# Design review: a nanobody against nascent polypeptide-associated complex protein

The target is nascent polypeptide-associated complex protein from Thermoplasma volcanium.

Target sequence: MIPGRMNSREMRRLMAQMGIKSTEMDDVKKVIFVGKEKDYVIENAQVTMIEAQGVKTFQVVGDFRETPKKQEGKKEETFPEDDIKLVMDQTGVAREKAIEALKAASGEPAQAILNLTQK

Starting nanobody, numbered sequentially rather than by an antibody scheme: EVQLVESGGGVVQPGGSLRLSCAASGFSIGNYFMYWYRQAAGIERELIASIIINGRTLYVDSVKGRFTISRDNSENTMYLQMNSLRAEDTGLYYCAADLFLFSGNDFEILESYWGQGTLVTVSS

The two are predicted to dock like this:
Amino acid sequence: MIPGRMNSREMRRLMAQMGIKSTEMDDVKKVIFVGKEKDYVIENAQVTMIEAQGVKTFQVVGDFRETPKKQEGKKEETFPEDDIKLVMDQTGVAREKAIEALKAASGEPAQAILNLTQK
Amino acid sequence: EVQLVESGGGVVQPGGSLRLSCAASGFSIGNYFMYWYRQAAGIERELIASIIINGRTLYVDSVKGRFTISRDNSENTMYLQMNSLRAEDTGLYYCAADLFLFSGNDFEILESYWGQGTLVTVSS
Repeated sequence: MIPGRMNSREMRRLMAQMGIKSTEMDDVKKVIFVGKEKDYVIENAQVTMIEAQGVKTFQVVGDFRETPKKQEGKKEETFPEDDIKLVMDQTGVAREKAIEALKAASGEPAQAILNLTQK
Repeated sequence: EVQLVESGGGVVQPGGSLRLSCAASGFSIGNYFMYWYRQAAGIERELIASIIINGRTLYVDSVKGRFTISRDNSENTMYLQMNSLRAEDTGLYYCAADLFLFSGNDFEILESYWGQGTLVTVSS
């Protein structure tokens, strides 16, 4: 078995000879690859830009998922703001929970409030 | 089941040519720094050529102008074209691959692989 690699000093010298620079892009938290038929998303991203002779490449580490570019059929449900606010005011839940309860109650705020206040 | 397999070695006369191949399996060579090393009898293995992820190449002076490193990502194979061979080019030729993770101004080698070598003999 042959030990396989240059030590760190030799490797840094090689990278310097090739003009390799790397930069952490600390302010990038999400990366979206825009595809023809779908998008690819990396959440909680750590992004490093590697530049050699003016060519930039990127290493991206994070939580990978795919997402459709378009939806057919169903519109996203919306409810009157007054109804959402009523549910929030009467139950103390966040906006997102109020909307979920309205969906489950077919848009009826009184039923949504009842559902959220049951134990 | 990662493998690097060298081939193309043999016996040639001075001034001749050989083309070495390094076929990779278990990873995509386009994401790796790839190298050719050689080892003459009784001497430490030396780096002679490298090709990095963006295709940039580097050669040691003793082979510059005579050897050409290249790769074919669709065949997942790296090559070394050796022209104008000399007796001092005799040795065991290895391919190697490193996967780097870069972080800030530093790096970490995540994977490092070697082939088994292919023998090149240049004799008159």

All structures here, and all gains or losses in binding, are predicted rather than measured.

## 1. Binder positions 54 and 56

The first mutant changes asparagine 54 to glycine and arginine 56 to alanine in CDR2. In the starting design, the initial reference, Asn54 hydrogen-bonds to the backbone of target Ala52, while Arg56 lies against target Met18 and Gln53 and hydrogen-bonds to the latter.

The modelled interface improves, and this mutant becomes the reference. Gly54 only grazes target Val55 and Thr57, and Ala56 rests on Gln53. Smaller residues may let the loop settle more easily, though neither mutation can be credited alone.

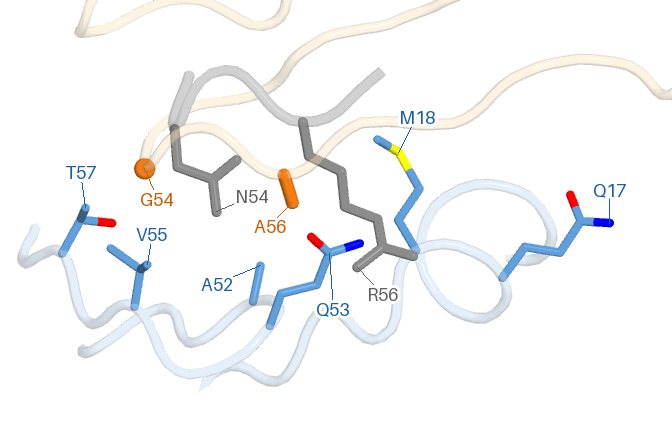
Asparagine 54 to glycine and arginine 56 to alanine, old side chains gray and new orange, with target Met18, Ala52, Gln53, Val55 and Thr57 in blue. Dashes in these pictures mark polar contacts in a single prediction; the text goes by what most predictions agree on, which may be fewer bonds.

## 2. Binder position 106

Aspartate 106 to serine alters a CDR3 residue that forms a salt bridge with target Arg12. Predicted binding is about the same, so the reference stays. Ser106 scarcely reaches Arg12, while framework contacts appear with target Ile2 and Pro3. The bridge may contribute little, or these contacts may offset its loss.

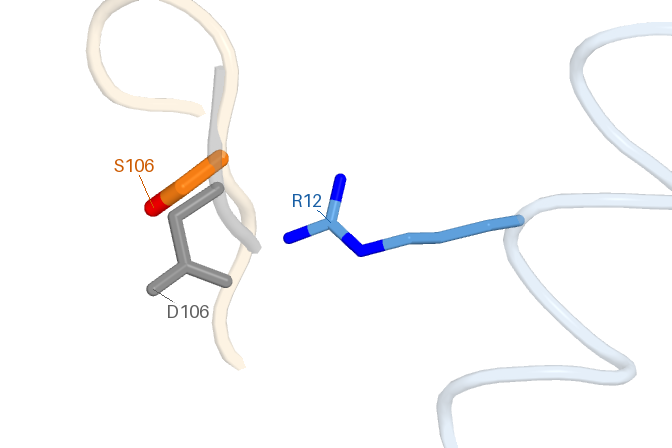
Aspartate 106 to serine, beside target Arg12.

## 3. Binder position 56

Alanine 56 to asparagine puts an amide where a methyl group meets target Gln53. The mutant slightly underperforms in silico and is set aside. Asn56 nevertheless hydrogen-bonds to Gln53 and the target's Ala52 backbone, and further contacts form elsewhere. The new bonds may not repay the cost of stripping water from the amide.

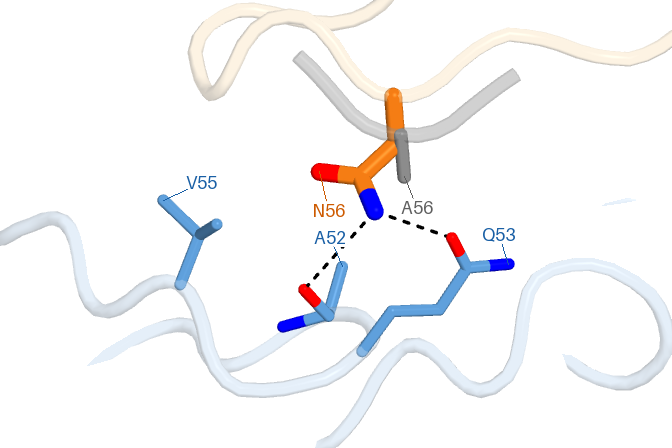
Alanine 56 to asparagine, with target Ala52, Gln53 and Val55.

## 4. Binder positions 53 and 109

This mutant combines isoleucine 53 to arginine in CDR2 with isoleucine 109 to proline in CDR3. Ile53 brushes target Ile50 and Thr57, and Ile109 has no consistent target partner.

The modelled interface deteriorates, and neither mutation is kept. Arg53 hydrogen-bonds to target Thr57 and Pro109 skims target Arg5, but among other shifts, binder Phe100 loses its backbone hydrogen bond to target Gln59. Either the long, charged arginine or a proline-induced bend in CDR3 could be responsible.

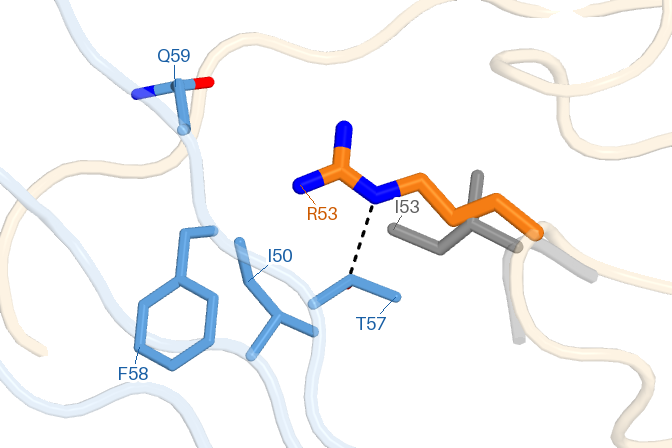
Isoleucine 53 to arginine, with target Ile50, Thr57, Phe58 and Gln59.

## 5. Binder position 33

In CDR1, phenylalanine 33 to leucine replaces a ring that sits against target Met15 and Ile20. The mutant underperforms in silico, so Phe33 stays. Leu33 makes no lasting target contact, although other binder residues pick up contacts near the target's N-terminus. Leucine is hydrophobic but probably too short to reach this patch.

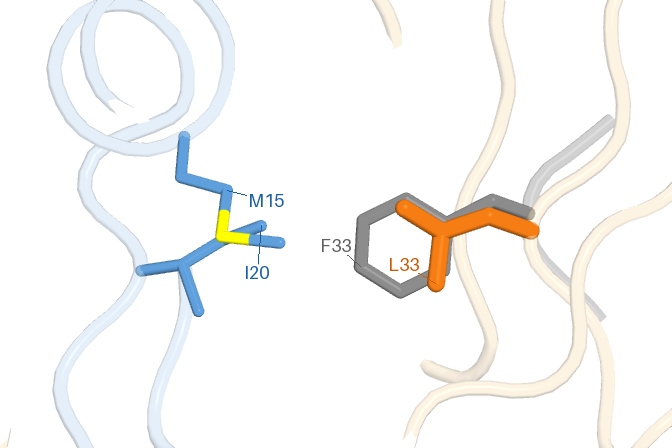
Phenylalanine 33 to leucine, with target Met15 and Ile20.

## 6. Binder position 103

Serine 103 to asparagine enlarges a CDR3 residue in marginal contact with target Glu24. The computed result is level with the reference, which is retained. Asn103 is just as peripheral, suggesting that this side chain matters little. New contacts elsewhere with target Ile2 and Arg5 bring no evident benefit.

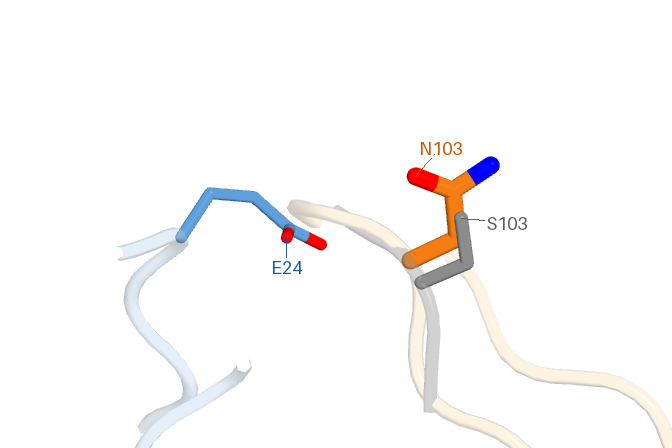
Serine 103 to asparagine, near target Glu24.

## 7. Binder position 102

Phenylalanine 102 to threonine exchanges a CDR3 ring for a small, branched, polar side chain. Phe102 nestles against target Met15, Ser22 and Ile50, and its backbone hydrogen-bonds to target Gln59.

In silico the mutant underperforms, and it is dropped. Its placement on the target is too uncertain to describe new contacts. The ring plausibly acts as an anchor between the target's helix and strands, a space threonine cannot fill.

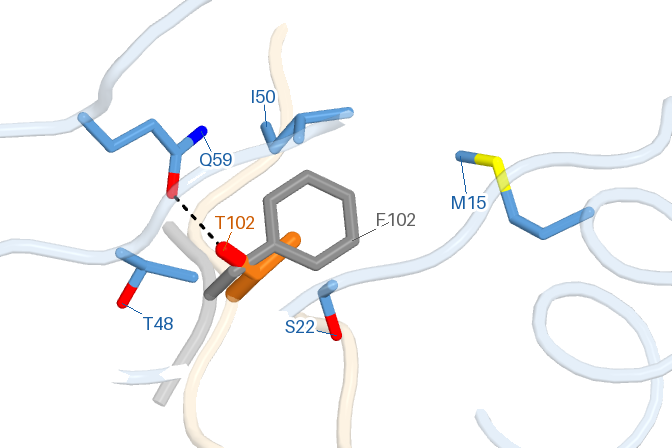
Phenylalanine 102 to threonine, with target Met15, Ser22, Thr48, Ile50 and Gln59.

## 8. Binder position 58

Leucine 58 to tyrosine changes a CDR2 residue lying along Leu14, Gln17 and Met18 of the target helix. This mutant outperforms the reference in silico and replaces it. Tyr58 contacts Leu14 and Met18 without gaining a partner, so the contacts alone do not explain the result. A broad ring may cover these hydrophobic side chains better.

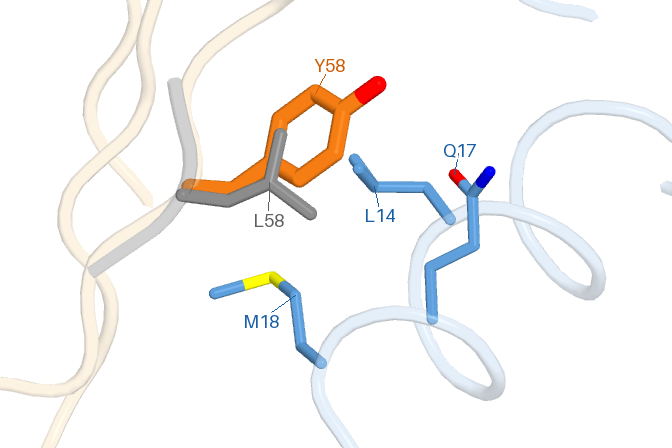
Leucine 58 to tyrosine, alongside target Leu14, Gln17 and Met18.

## 9. Binder positions 98 and 102

Two CDR3 mutations come together: aspartate 98 to isoleucine and phenylalanine 102 to glutamine. Asp98 grazes target Met11. Phe102 contacts target Met15, Ser22, Thr48 and Ile50, with backbone hydrogen bonds to Thr48 and Gln59.

The modelled interface deteriorates, leaving the reference in place. Ile98 meets target Met6. Gln102 hydrogen-bonds to Ser22 and lies along the target strands, away from Met15 and Ile50, and both it and binder Phe100 lack their backbone bonds to Gln59. Loss of the ring is a likely cause, given mutant 7, but Ile98 may contribute.

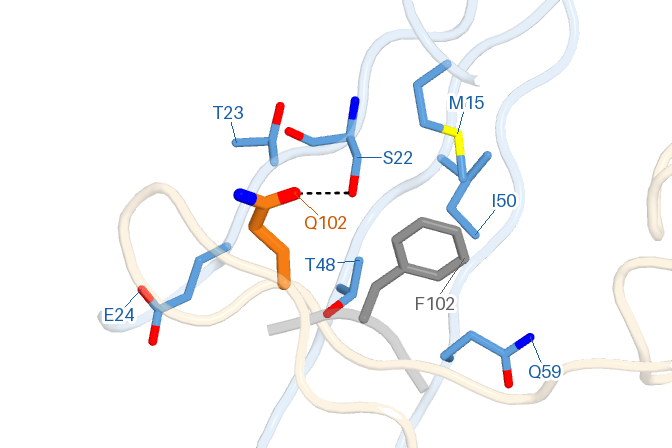
Phenylalanine 102 to glutamine, with target Met15, Ser22, Glu24, Thr48, Ile50 and Gln59.

## 10. Binder position 105

Asparagine 105 to glutamate adds a negative charge where the CDR3 backbone hydrogen-bonds to target Arg12. The modelled interface holds about even, and the mutation is not adopted. Glu105 keeps that bond but forms no salt bridge. A contact made through the main chain probably depends little on the side chain.

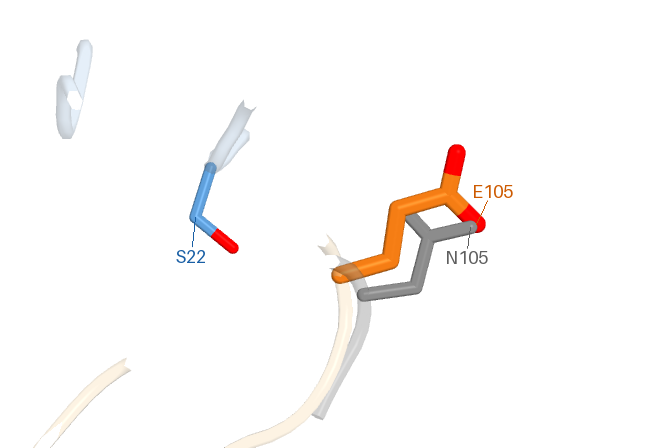
Asparagine 105 to glutamate, shown with target Ser22.

## 11. Binder position 53

Isoleucine 53 to proline affects a CDR2 residue that now only brushes target Thr57. The modelled interface improves, and Pro53 joins the reference. Its contact with that threonine is equally faint and offers no explanation. Proline restricts the backbone and, next to binder Gly54, may favor a turn that suits the target.

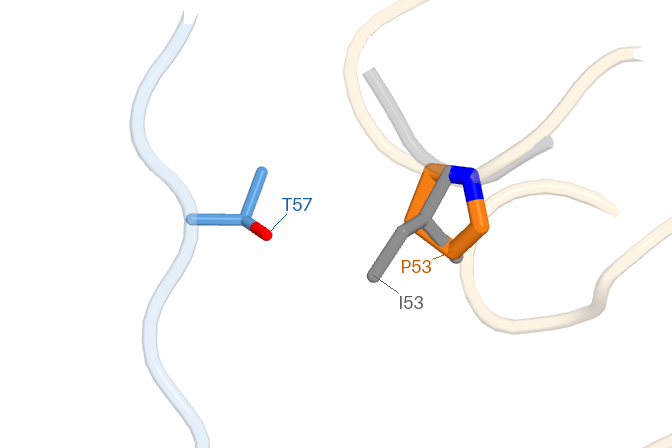
Isoleucine 53 to proline, near target Thr57.

## 12. Binder position 107

Phenylalanine 107 to tyrosine adds a hydroxyl to the CDR3 ring covering target Met11, Arg12 and Met15. Outperforming in silico, the mutant becomes the reference. Tyr107 has the same partners, while binder Phe33 loses touch with Met15. No new hydrogen bond accounts for the gain, though a polar tip may suit the exposed edge of this patch.

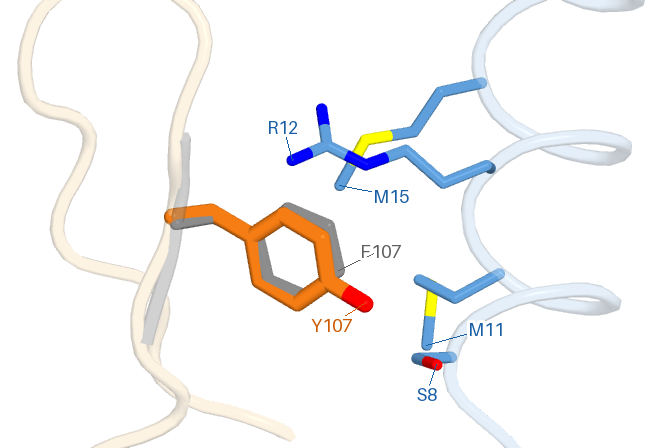
Phenylalanine 107 to tyrosine, with target Ser8, Met11, Arg12 and Met15.

## 13. Binder position 103

Serine 103 to lysine brings a positive charge to a site just within reach of target Glu24 and Thr48. Predicted binding is essentially unchanged, and Ser103 is retained. Lys103 skims Glu24 without forming a salt bridge, again suggesting a tolerant position. Nearby, binder Asn105 and Asp106 lose their bonds to target Arg12, while binder Phe33 regains target Met15.

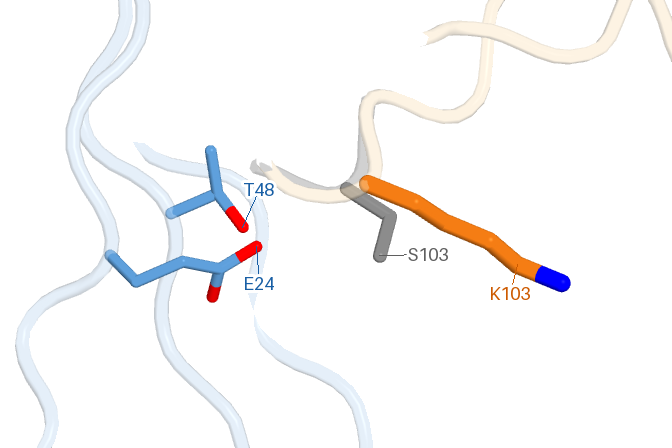
Serine 103 to lysine, with target Glu24 and Thr48.

## 14. Binder position 100

Phenylalanine 100 to asparagine replaces a CDR3 residue whose ring presses on target Met11 and Met15 and whose backbone hydrogen-bonds to target Gln59. The modelled interface deteriorates, and the reference stands. Asn100 keeps the backbone bond but leaves both methionines, and binder Leu47 loses target Met6 and Leu14. The backbone bond apparently cannot make up for lost hydrophobic packing.

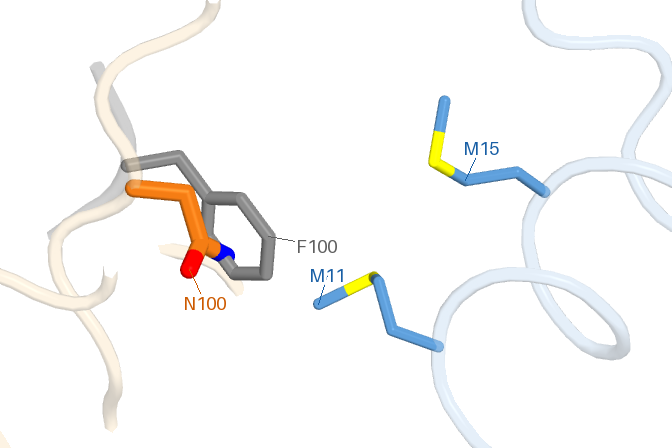
Phenylalanine 100 to asparagine, with target Met11 and Met15.

## What the predictions favor

The best design of the series is mutant 12: EVQLVESGGGVVQPGGSLRLSCAASGFSIGNYFMYWYRQAAGIERELIASIIPGGATYYVDSVKGRFTISRDNSENTMYLQMNSLRAEDTGLYYCAADLFLFSGNDYEILESYWGQGTLVTVSS

It carries Pro53, Gly54, Ala56, Tyr58 and Tyr107 and far outperforms the start in silico, although confidence in its predicted interface is only moderate.

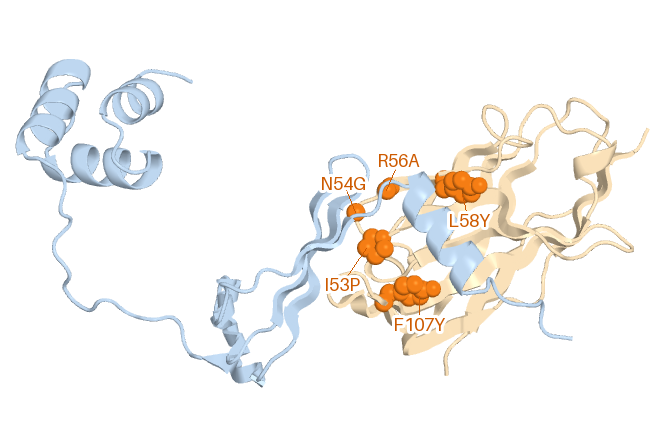
The final complex, with the target pale blue, the binder pale orange and side chains that differ from the start as orange spheres.

The predictions favor aromatic cover for the target's methionine-rich helix and the neighboring Ile20 and Ile50. Binder Phe33, Phe100 and Phe102 appear to carry this interface, and tyrosine is preferred to leucine at 58 and to phenylalanine at 107. CDR3 also holds on through its backbone, with Phe100, Phe102 and Gly104 hydrogen-bonding to the target strands at Ser22, Glu24, Thr48 and Gln59.

In CDR2, the favored loop has compact residues: proline at 53, glycine at 54 and alanine at 56, with the glycine never tested alone. Binder positions 103, 105 and 106 accept the polar substitutions tried, without benefit.

The models argue against shrinking the core phenylalanines or making them polar, and against combining Arg53 with Pro109. They also give little reason to chase extra hydrogen bonds or complementary charges at the rim. Predicted binding to this target seems to depend more on rings that cover its hydrophobic surface and loops shaped to hold them there.